Client: A phenylalanine stands out on one loop of my target, a bacterial calcium-binding protein, and I have a nanobody designed to sit over it.

The target sequence is: MIDEAVVDCYNESEQAMGLFTMIEESLSLPFPITIFGVQVTVEAVRQNDTGEVVAVCTRGRERQNIPIVDLPLPTPRPKGAEWIEAYRRWARGR

The starting binder is: DVQLVESGGGSVQAGGSLRLSCAASGKIPSRTAYGWFRQAPGKEREGVAAGLSSSGATYYADSVKGRFTVSLDNAENTVYLQMNSLKPEDTALYYCAAAKLGDGGDLNEDSAPYWGQGTQVTVSS

In silico complex, binder last:
Amino acid sequence: MIDEAVVDCYNESEQAMGLFTMIEESLSLPFPITIFGVQVTVEAVRQNDTGEVVAVCTRGRERQNIPIVDLPLPTPRPKGAEWIEAYRRWARGR
Amino acid sequence: DVQLVESGGGSVQAGGSLRLSCAASGKIPSRTAYGWFRQAPGKEREGVAAGLSSSGATYYADSVKGRFTVSLDNAENTVYLQMNSLKPEDTALYYCAAAKLGDGGDLNEDSAPYWGQGTQVTVSS
């Protein structure tokens, strides 16, 4: 999965973008997550100004970005969540 | 591993304030979810407030939003819950919880690896 996403990438910025592209293409959105009993909706996935992949999360009128490496995932996983897990492994291995 | 000990509970009149503390015995990792649950007599345990240490994001149950503030002090290895404008319905046993982020199952009361023993909050009318 990681190798597939980063084919022909020369640096970390391009590798992150390749993994983001796979997430964007594959992840079923929106989906709920629960953080210590509090439900939050994952609405979208974006890259921030430093190239980090973030989840756009909402609860009520509040909107907060959570780095994908920190995003709790529900059970069952949303379709395409395997690419989030690939991104996490890539991010840890750098 | 990390052990959590709550303190700061007690009895207070409606409209009053309390600050709960949750001291961790070890260093709280840079990528930690932390938070508070409560359980009133005859009711199911419910989530109250949660925070993510790496992003700073915080979330609150609707019943406490605007009145409670959760925070983490990394230097003190302590999670706090500032409770303002307390109501009799806030009476409950309050539990601190923490979990390491990143290998991610759900963060609910059944899946958190670290829990305190609870501190009682009683709000009289």

Consultant: The structures and binding effects here are all predictions, and none of these binders has been made or assayed. Numbering runs sequentially along each chain, not by an antibody scheme. Every mutation is in the binder, and each variant is compared with the incumbent, the best design so far.

Client: Arg31 in CDR1 forms a salt bridge with target Asp70 and hydrogen-bonds to the Val69 backbone. Gly102 in CDR3 grazes target Val69, Arg88 and Arg92. In your opinion, does R31I+G102Y push affinity up or down?

Consultant: Down, by prediction. Neither new residue keeps a lasting contact, and binder Ala99 loses that phenylalanine, Phe36. Losing the salt bridge may matter, but either mutation could be responsible.

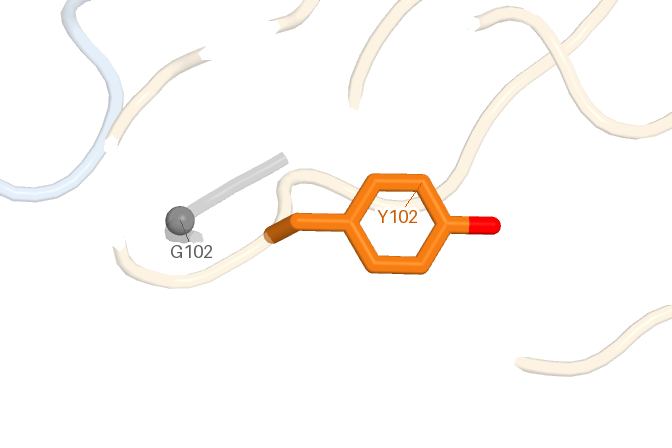
G102Y, with the old binder overlaid on the new pose and no target residue near enough to draw; close-ups show old side chains gray, new ones orange and target residues blue. In every panel, a dashed line is a polar contact in that particular model; the text counts only contacts that most of the models share.

Client: In CDR3, the backbones of Gly104 and Asp106 hydrogen-bond to target Arg77 and Leu73 respectively. Does G104T+D106N make the binder less effective?

Consultant: No, it is predicted to be about equally effective, and the incumbent stays. Thr104 has no stable contact and Asn106 only brushes target Thr75, so those bonds seem dispensable here.

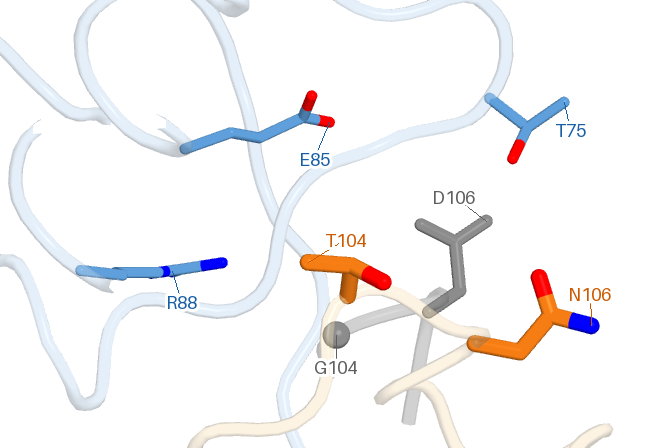
G104T+D106N near target Thr75, Glu85 and Arg88, with the old binder overlaid on the new pose.

Client: Ala99 in CDR3 rests against target Phe36. How does A99M affect the favourability of binding?

Consultant: Computed favourability falls. Methionine reaches the same ring and gains no other partner, so the space probably suits a small side chain.

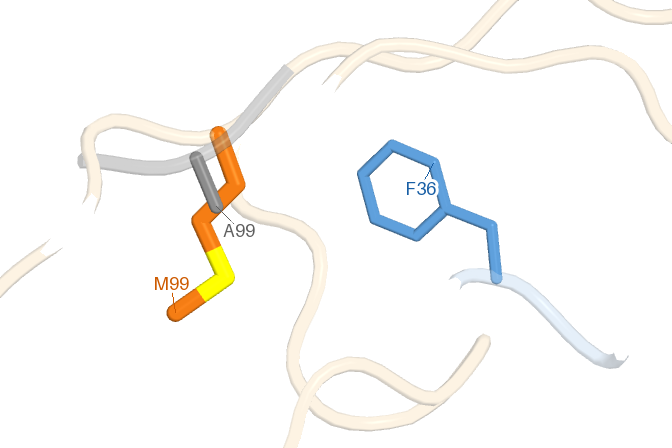
A99M beside target Phe36.

Client: Leu107 in CDR3 lies against target Ile35, Phe36 and Pro72, with backbone hydrogen bonds to Thr34 and Phe36. Where does L107Y rank?

Consultant: Below the incumbent in predicted binding. Tyrosine holds none of those contacts steadily. Its rigid ring may not fit where leucine does, displacing the backbone too.

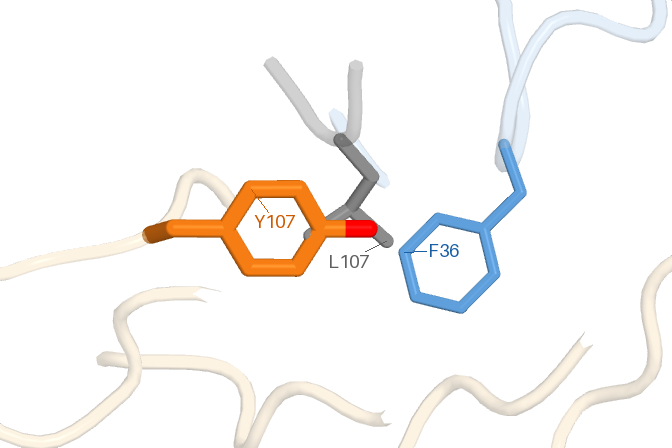
L107Y near target Phe36, with the old binder overlaid on the new pose.

Client: Also in CDR3, Leu101 leans on target Asp70, and Asp103 skims target Arg92. Which way does L101Y+D103Y move affinity?

Consultant: Sharply down, in the prediction. The tyrosines lie against Asp70 and Arg92 respectively. Added bulk or the lost negative charge could be costly, but this pair cannot separate them.

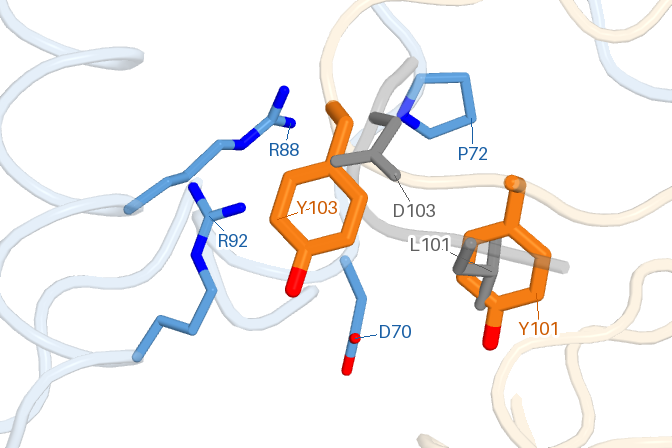
L101Y+D103Y among target Asp70, Pro72, Arg88 and Arg92.

Client: Does L101N, putting a polar residue at that contact with target Asp70, weaken the binder?

Consultant: Yes, it is predicted to. Asparagine keeps the contact and adds a hydrogen bond to the Asp70 backbone, which perhaps fails to repay the cost of shedding water from a polar group.

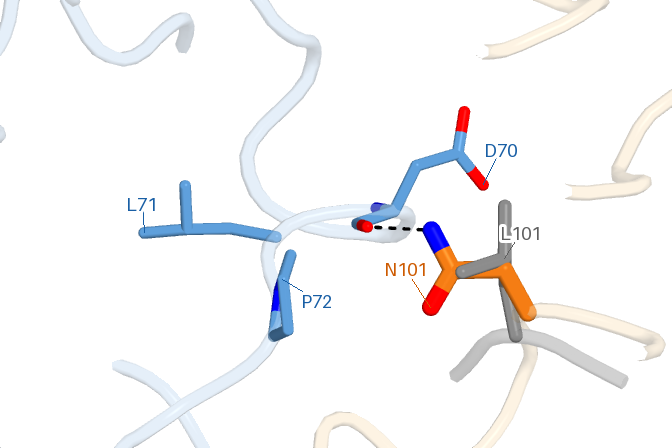
L101N beside target Asp70, Leu71 and Pro72.

Client: In CDR3, Ala98 just reaches target Phe36, while Gly105 grazes target Pro72, Leu73 and Arg77. What does A98L+G105N do to favourability?

Consultant: It rises in the model, and this becomes the incumbent. Leu98 still only brushes Phe36 and Asn105 has no lasting partner, so the contacts don't explain the gain, and neither mutation can take sole credit.

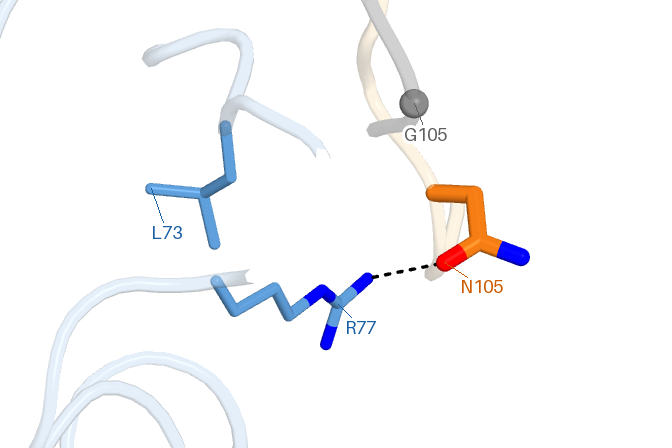
G105N near target Leu73 and Arg77.

Client: Ser55 in CDR2 sits against target Pro67. How does S55R compare with the incumbent?

Consultant: Its predicted binding ranks lower. Arginine keeps Pro67 and adds a salt bridge to target Glu52. Pinning down a long, flexible side chain may cost more than that bridge returns.

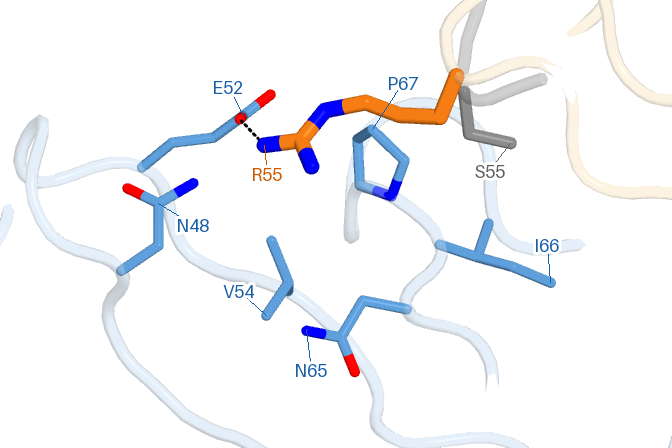
S55R among target Asn48, Glu52, Val54, Asn65, Ile66 and Pro67.

Client: Leu101 still meets target Asp70. Would you expect L101Y alone to raise or lower affinity?

Consultant: The prediction is a steep drop. Tyrosine keeps Asp70, and binder Asp103 gains a salt bridge to target Arg92, but binder Arg31 comes close to that same positive charge. With asparagine also losing, this position seems to favor leucine's nonpolar character and moderate size.

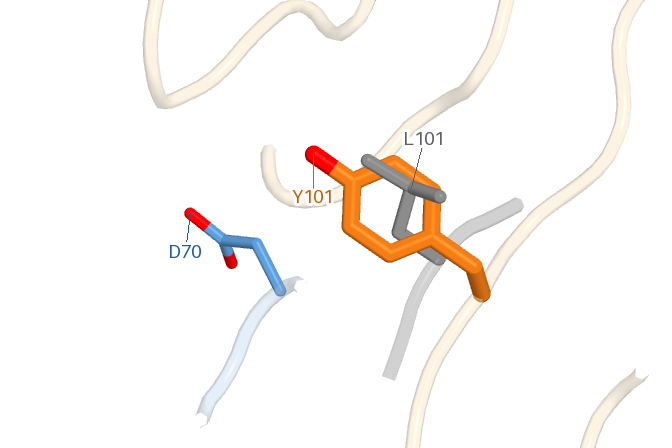
L101Y beside target Asp70.

Client: Ala57 in CDR2 touches target Gln64. Is the binder less effective with A57V?

Consultant: No, it is predicted to be more effective, and A57V is carried forward. Valine keeps Gln64 and reaches target Ile66, while binder Leu107 settles against target Ile35. The extra methyl groups probably cover more of this hydrophobic strand surface.

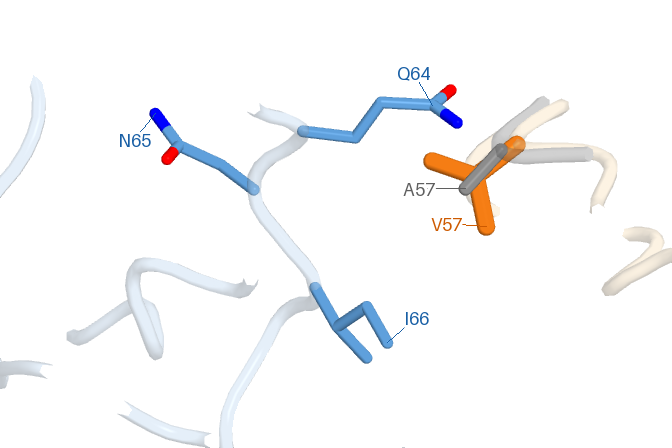
A57V beside target Gln64, Asn65 and Ile66.

Client: Glu109 in CDR3 has no persistent contact with the target. How does favourability respond to E109A?

Consultant: It is computed to decline. Alanine makes no contact either. Elsewhere, binder Arg31, Leu52 and Asn105 gain contacts, while Ala50 loses target Phe36 and Leu101 loses target Asp70. The effect looks indirect, perhaps through loop shape.

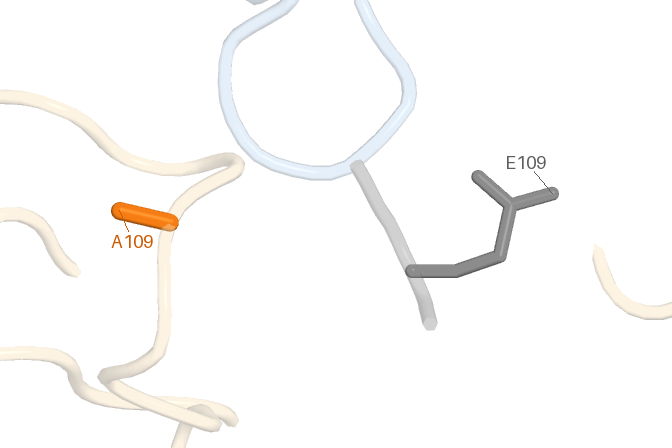
E109A, with the old binder overlaid on the new pose and no target residue near enough to draw.

Client: Ala112 in CDR3 borders target Phe36. Where would you place A112I?

Consultant: Above the incumbent in predicted binding, so it takes over. Isoleucine plausibly fills spare room beside the ring. The gain comes even though binder Ala50 and Leu52 lose target Ile35, and Tyr59 loses target Arg59.

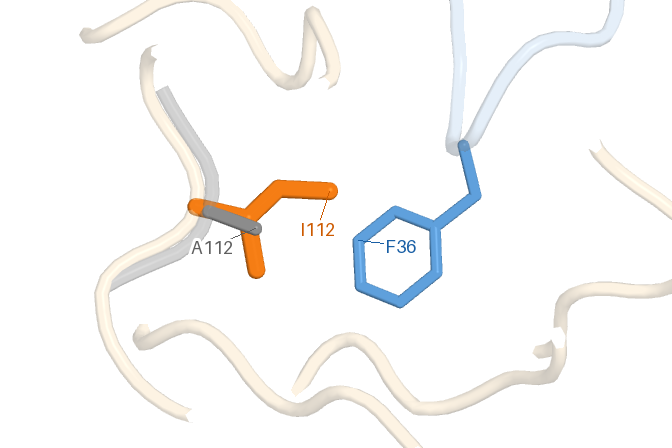
A112I against target Phe36.

Client: Now Leu101 rests on target Asp70, and Asp103 skims target Arg77, Glu85 and Arg88. On this background, does L101Y+D103Y send affinity up or down?

Consultant: Down, as modelled. Tyr101 keeps Asp70 and Tyr103 merely brushes Arg88. Binder Ser54 and Gly102 lose hydrogen bonds to target Asp70 and Arg92, suggesting that the added bulk disturbs its neighbours.

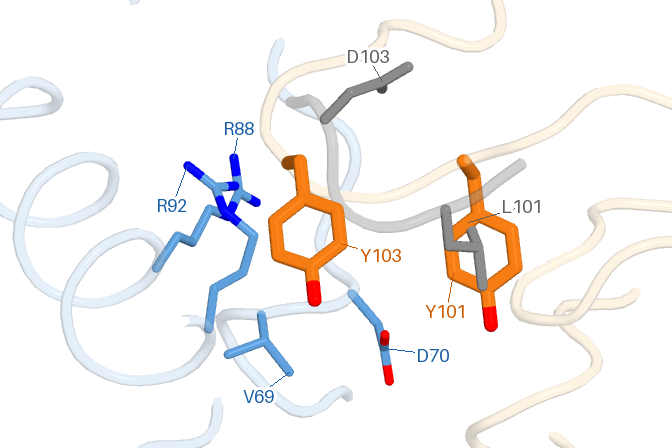
L101Y+D103Y among target Val69, Asp70, Arg88 and Arg92.

Client: Ala33 in CDR1 and Ala99 both touch target Phe36. Does A33I+A99M reduce the binder's effectiveness?

Consultant: Yes, by prediction. Both keep Phe36 and Ile33 adds target Ile35, but binder Leu107 loses its backbone bond to Phe36. Crowding is plausible, though A99M already loses alone, so the effect of A33I is unresolved.

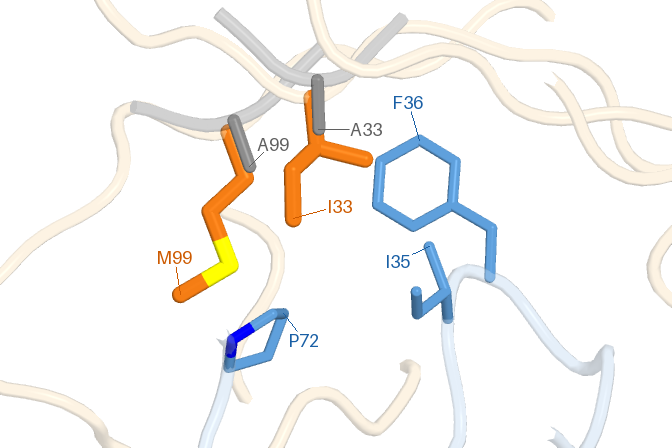
A33I+A99M around target Ile35, Phe36 and Pro72.

Client: The binder's Gly35, in CDR1, makes only glancing contact with target Phe36. How is favourability affected by G35S?

Consultant: The computed value falls steeply. Serine presses on the ring, binder Ala97 loses it, and Gly102 loses its bond to target Arg92. Glycine probably leaves room for Phe36 that even a small polar side chain obstructs.

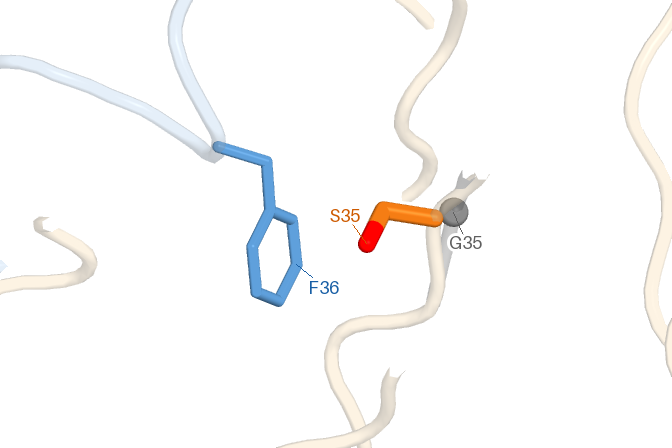
G35S next to target Phe36.

Client: Tyr59 in CDR2 covers target Ile35, Val38 and Val40. How should Y59H be ranked?

Consultant: Below the incumbent in modelled affinity. Histidine keeps both valines and hydrogen-bonds to target Gln64, but loses Ile35. A smaller, more polar ring likely covers this hydrophobic patch less well.

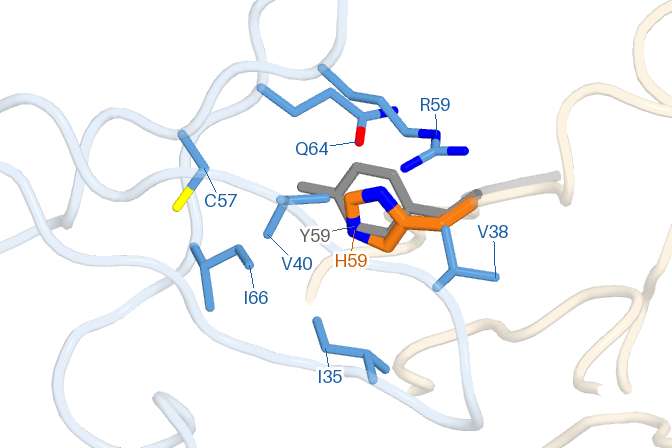
Y59H among target Ile35, Val38, Val40, Cys57, Arg59, Gln64 and Ile66.

Client: Tyr59 retains that patch, and Gly102's backbone bonds to target Arg92. What is your view of affinity with Y59K+G102Q?

Consultant: It is predicted to go far down. Lysine, like histidine, trades target Ile35 for a bond to Gln64. Gln102 loses Arg92 and only grazes Arg88, while binder Thr58 and Gly104 lose backbone bonds to target Gln64 and Leu73. A charge on the hydrophobic patch may hurt, but the blame cannot be divided.

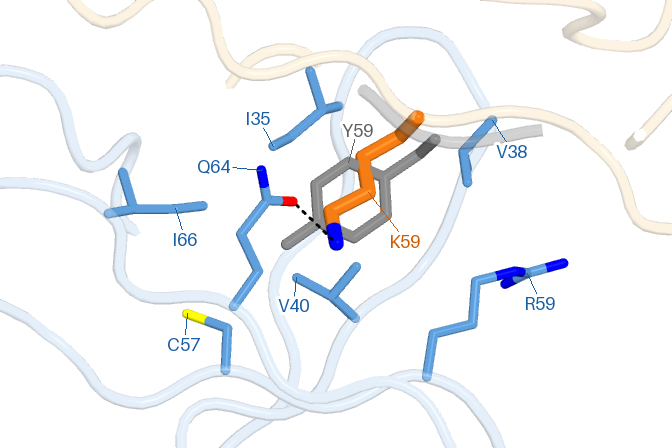
Y59K among target Ile35, Val38, Val40, Cys57, Arg59, Gln64 and Ile66.

Client: Asn108 in CDR3 lightly touches target Thr34. Does N108T leave the binder less effective?

Consultant: No, predicted binding is about level, and the incumbent stays. Threonine sits more snugly on Thr34, while binder Gly102 loses its bond to target Arg92. The two changes may offset each other.

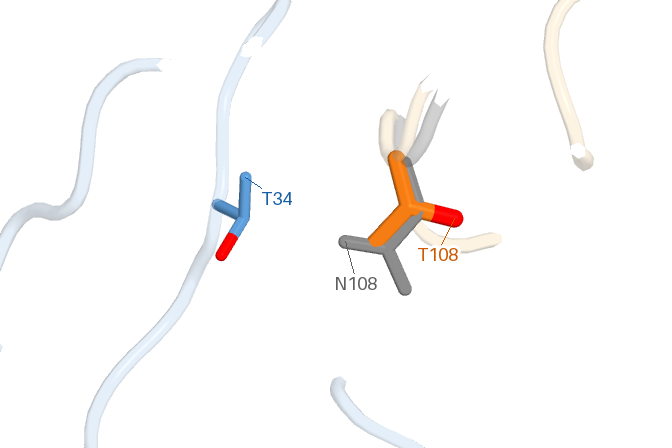
N108T beside target Thr34.

Client: Which design is best overall?

Consultant: The one carrying A98L+G105N+A57V+A112I. Its predicted binding is far better than the starting binder's, and its interface is modelled with confidence.

Its sequence is: DVQLVESGGGSVQAGGSLRLSCAASGKIPSRTAYGWFRQAPGKEREGVAAGLSSSGVTYYADSVKGRFTVSLDNAENTVYLQMNSLKPEDTALYYCALAKLGDGNDLNEDSIPYWGQGTQVTVSS

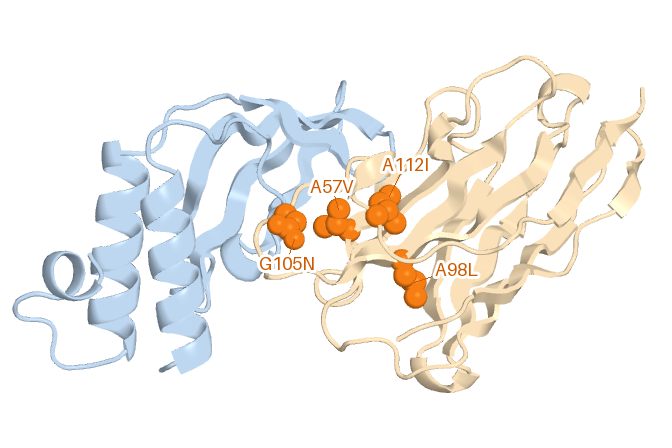
The final complex, with the target pale blue, the binder pale orange and side chains that differ from the start as orange spheres.

Client: So what does this target want from a binder?

Consultant: The predictions favor a fitted hydrophobic pocket around target Phe36, lined by binder Ala33, Phe37, Ala50, Ala97, Ala99, Leu107 and Ile112. Binder position 112 benefits from a larger branched side chain, whereas 35 is best left as glycine, 99 small and 107 as leucine.

Next to that pocket, they favor the binder's aromatic Tyr59 over target Ile35, Val38 and Val40, and its compact, nonpolar Val57 against target Ile66. At target Asp70, the best design keeps binder Leu101, Ser54's hydrogen bond and Arg31's salt bridge. Binder Asp62 and Lys65 pair with target Arg59 and Glu62, though no variant probes those pairs.

The predictions argue against tyrosine at binder positions 101 and 107, against removing Glu109, and against giving up hydrophobic contact for a hydrogen bond. An added salt bridge or contact does not by itself mean better predicted binding.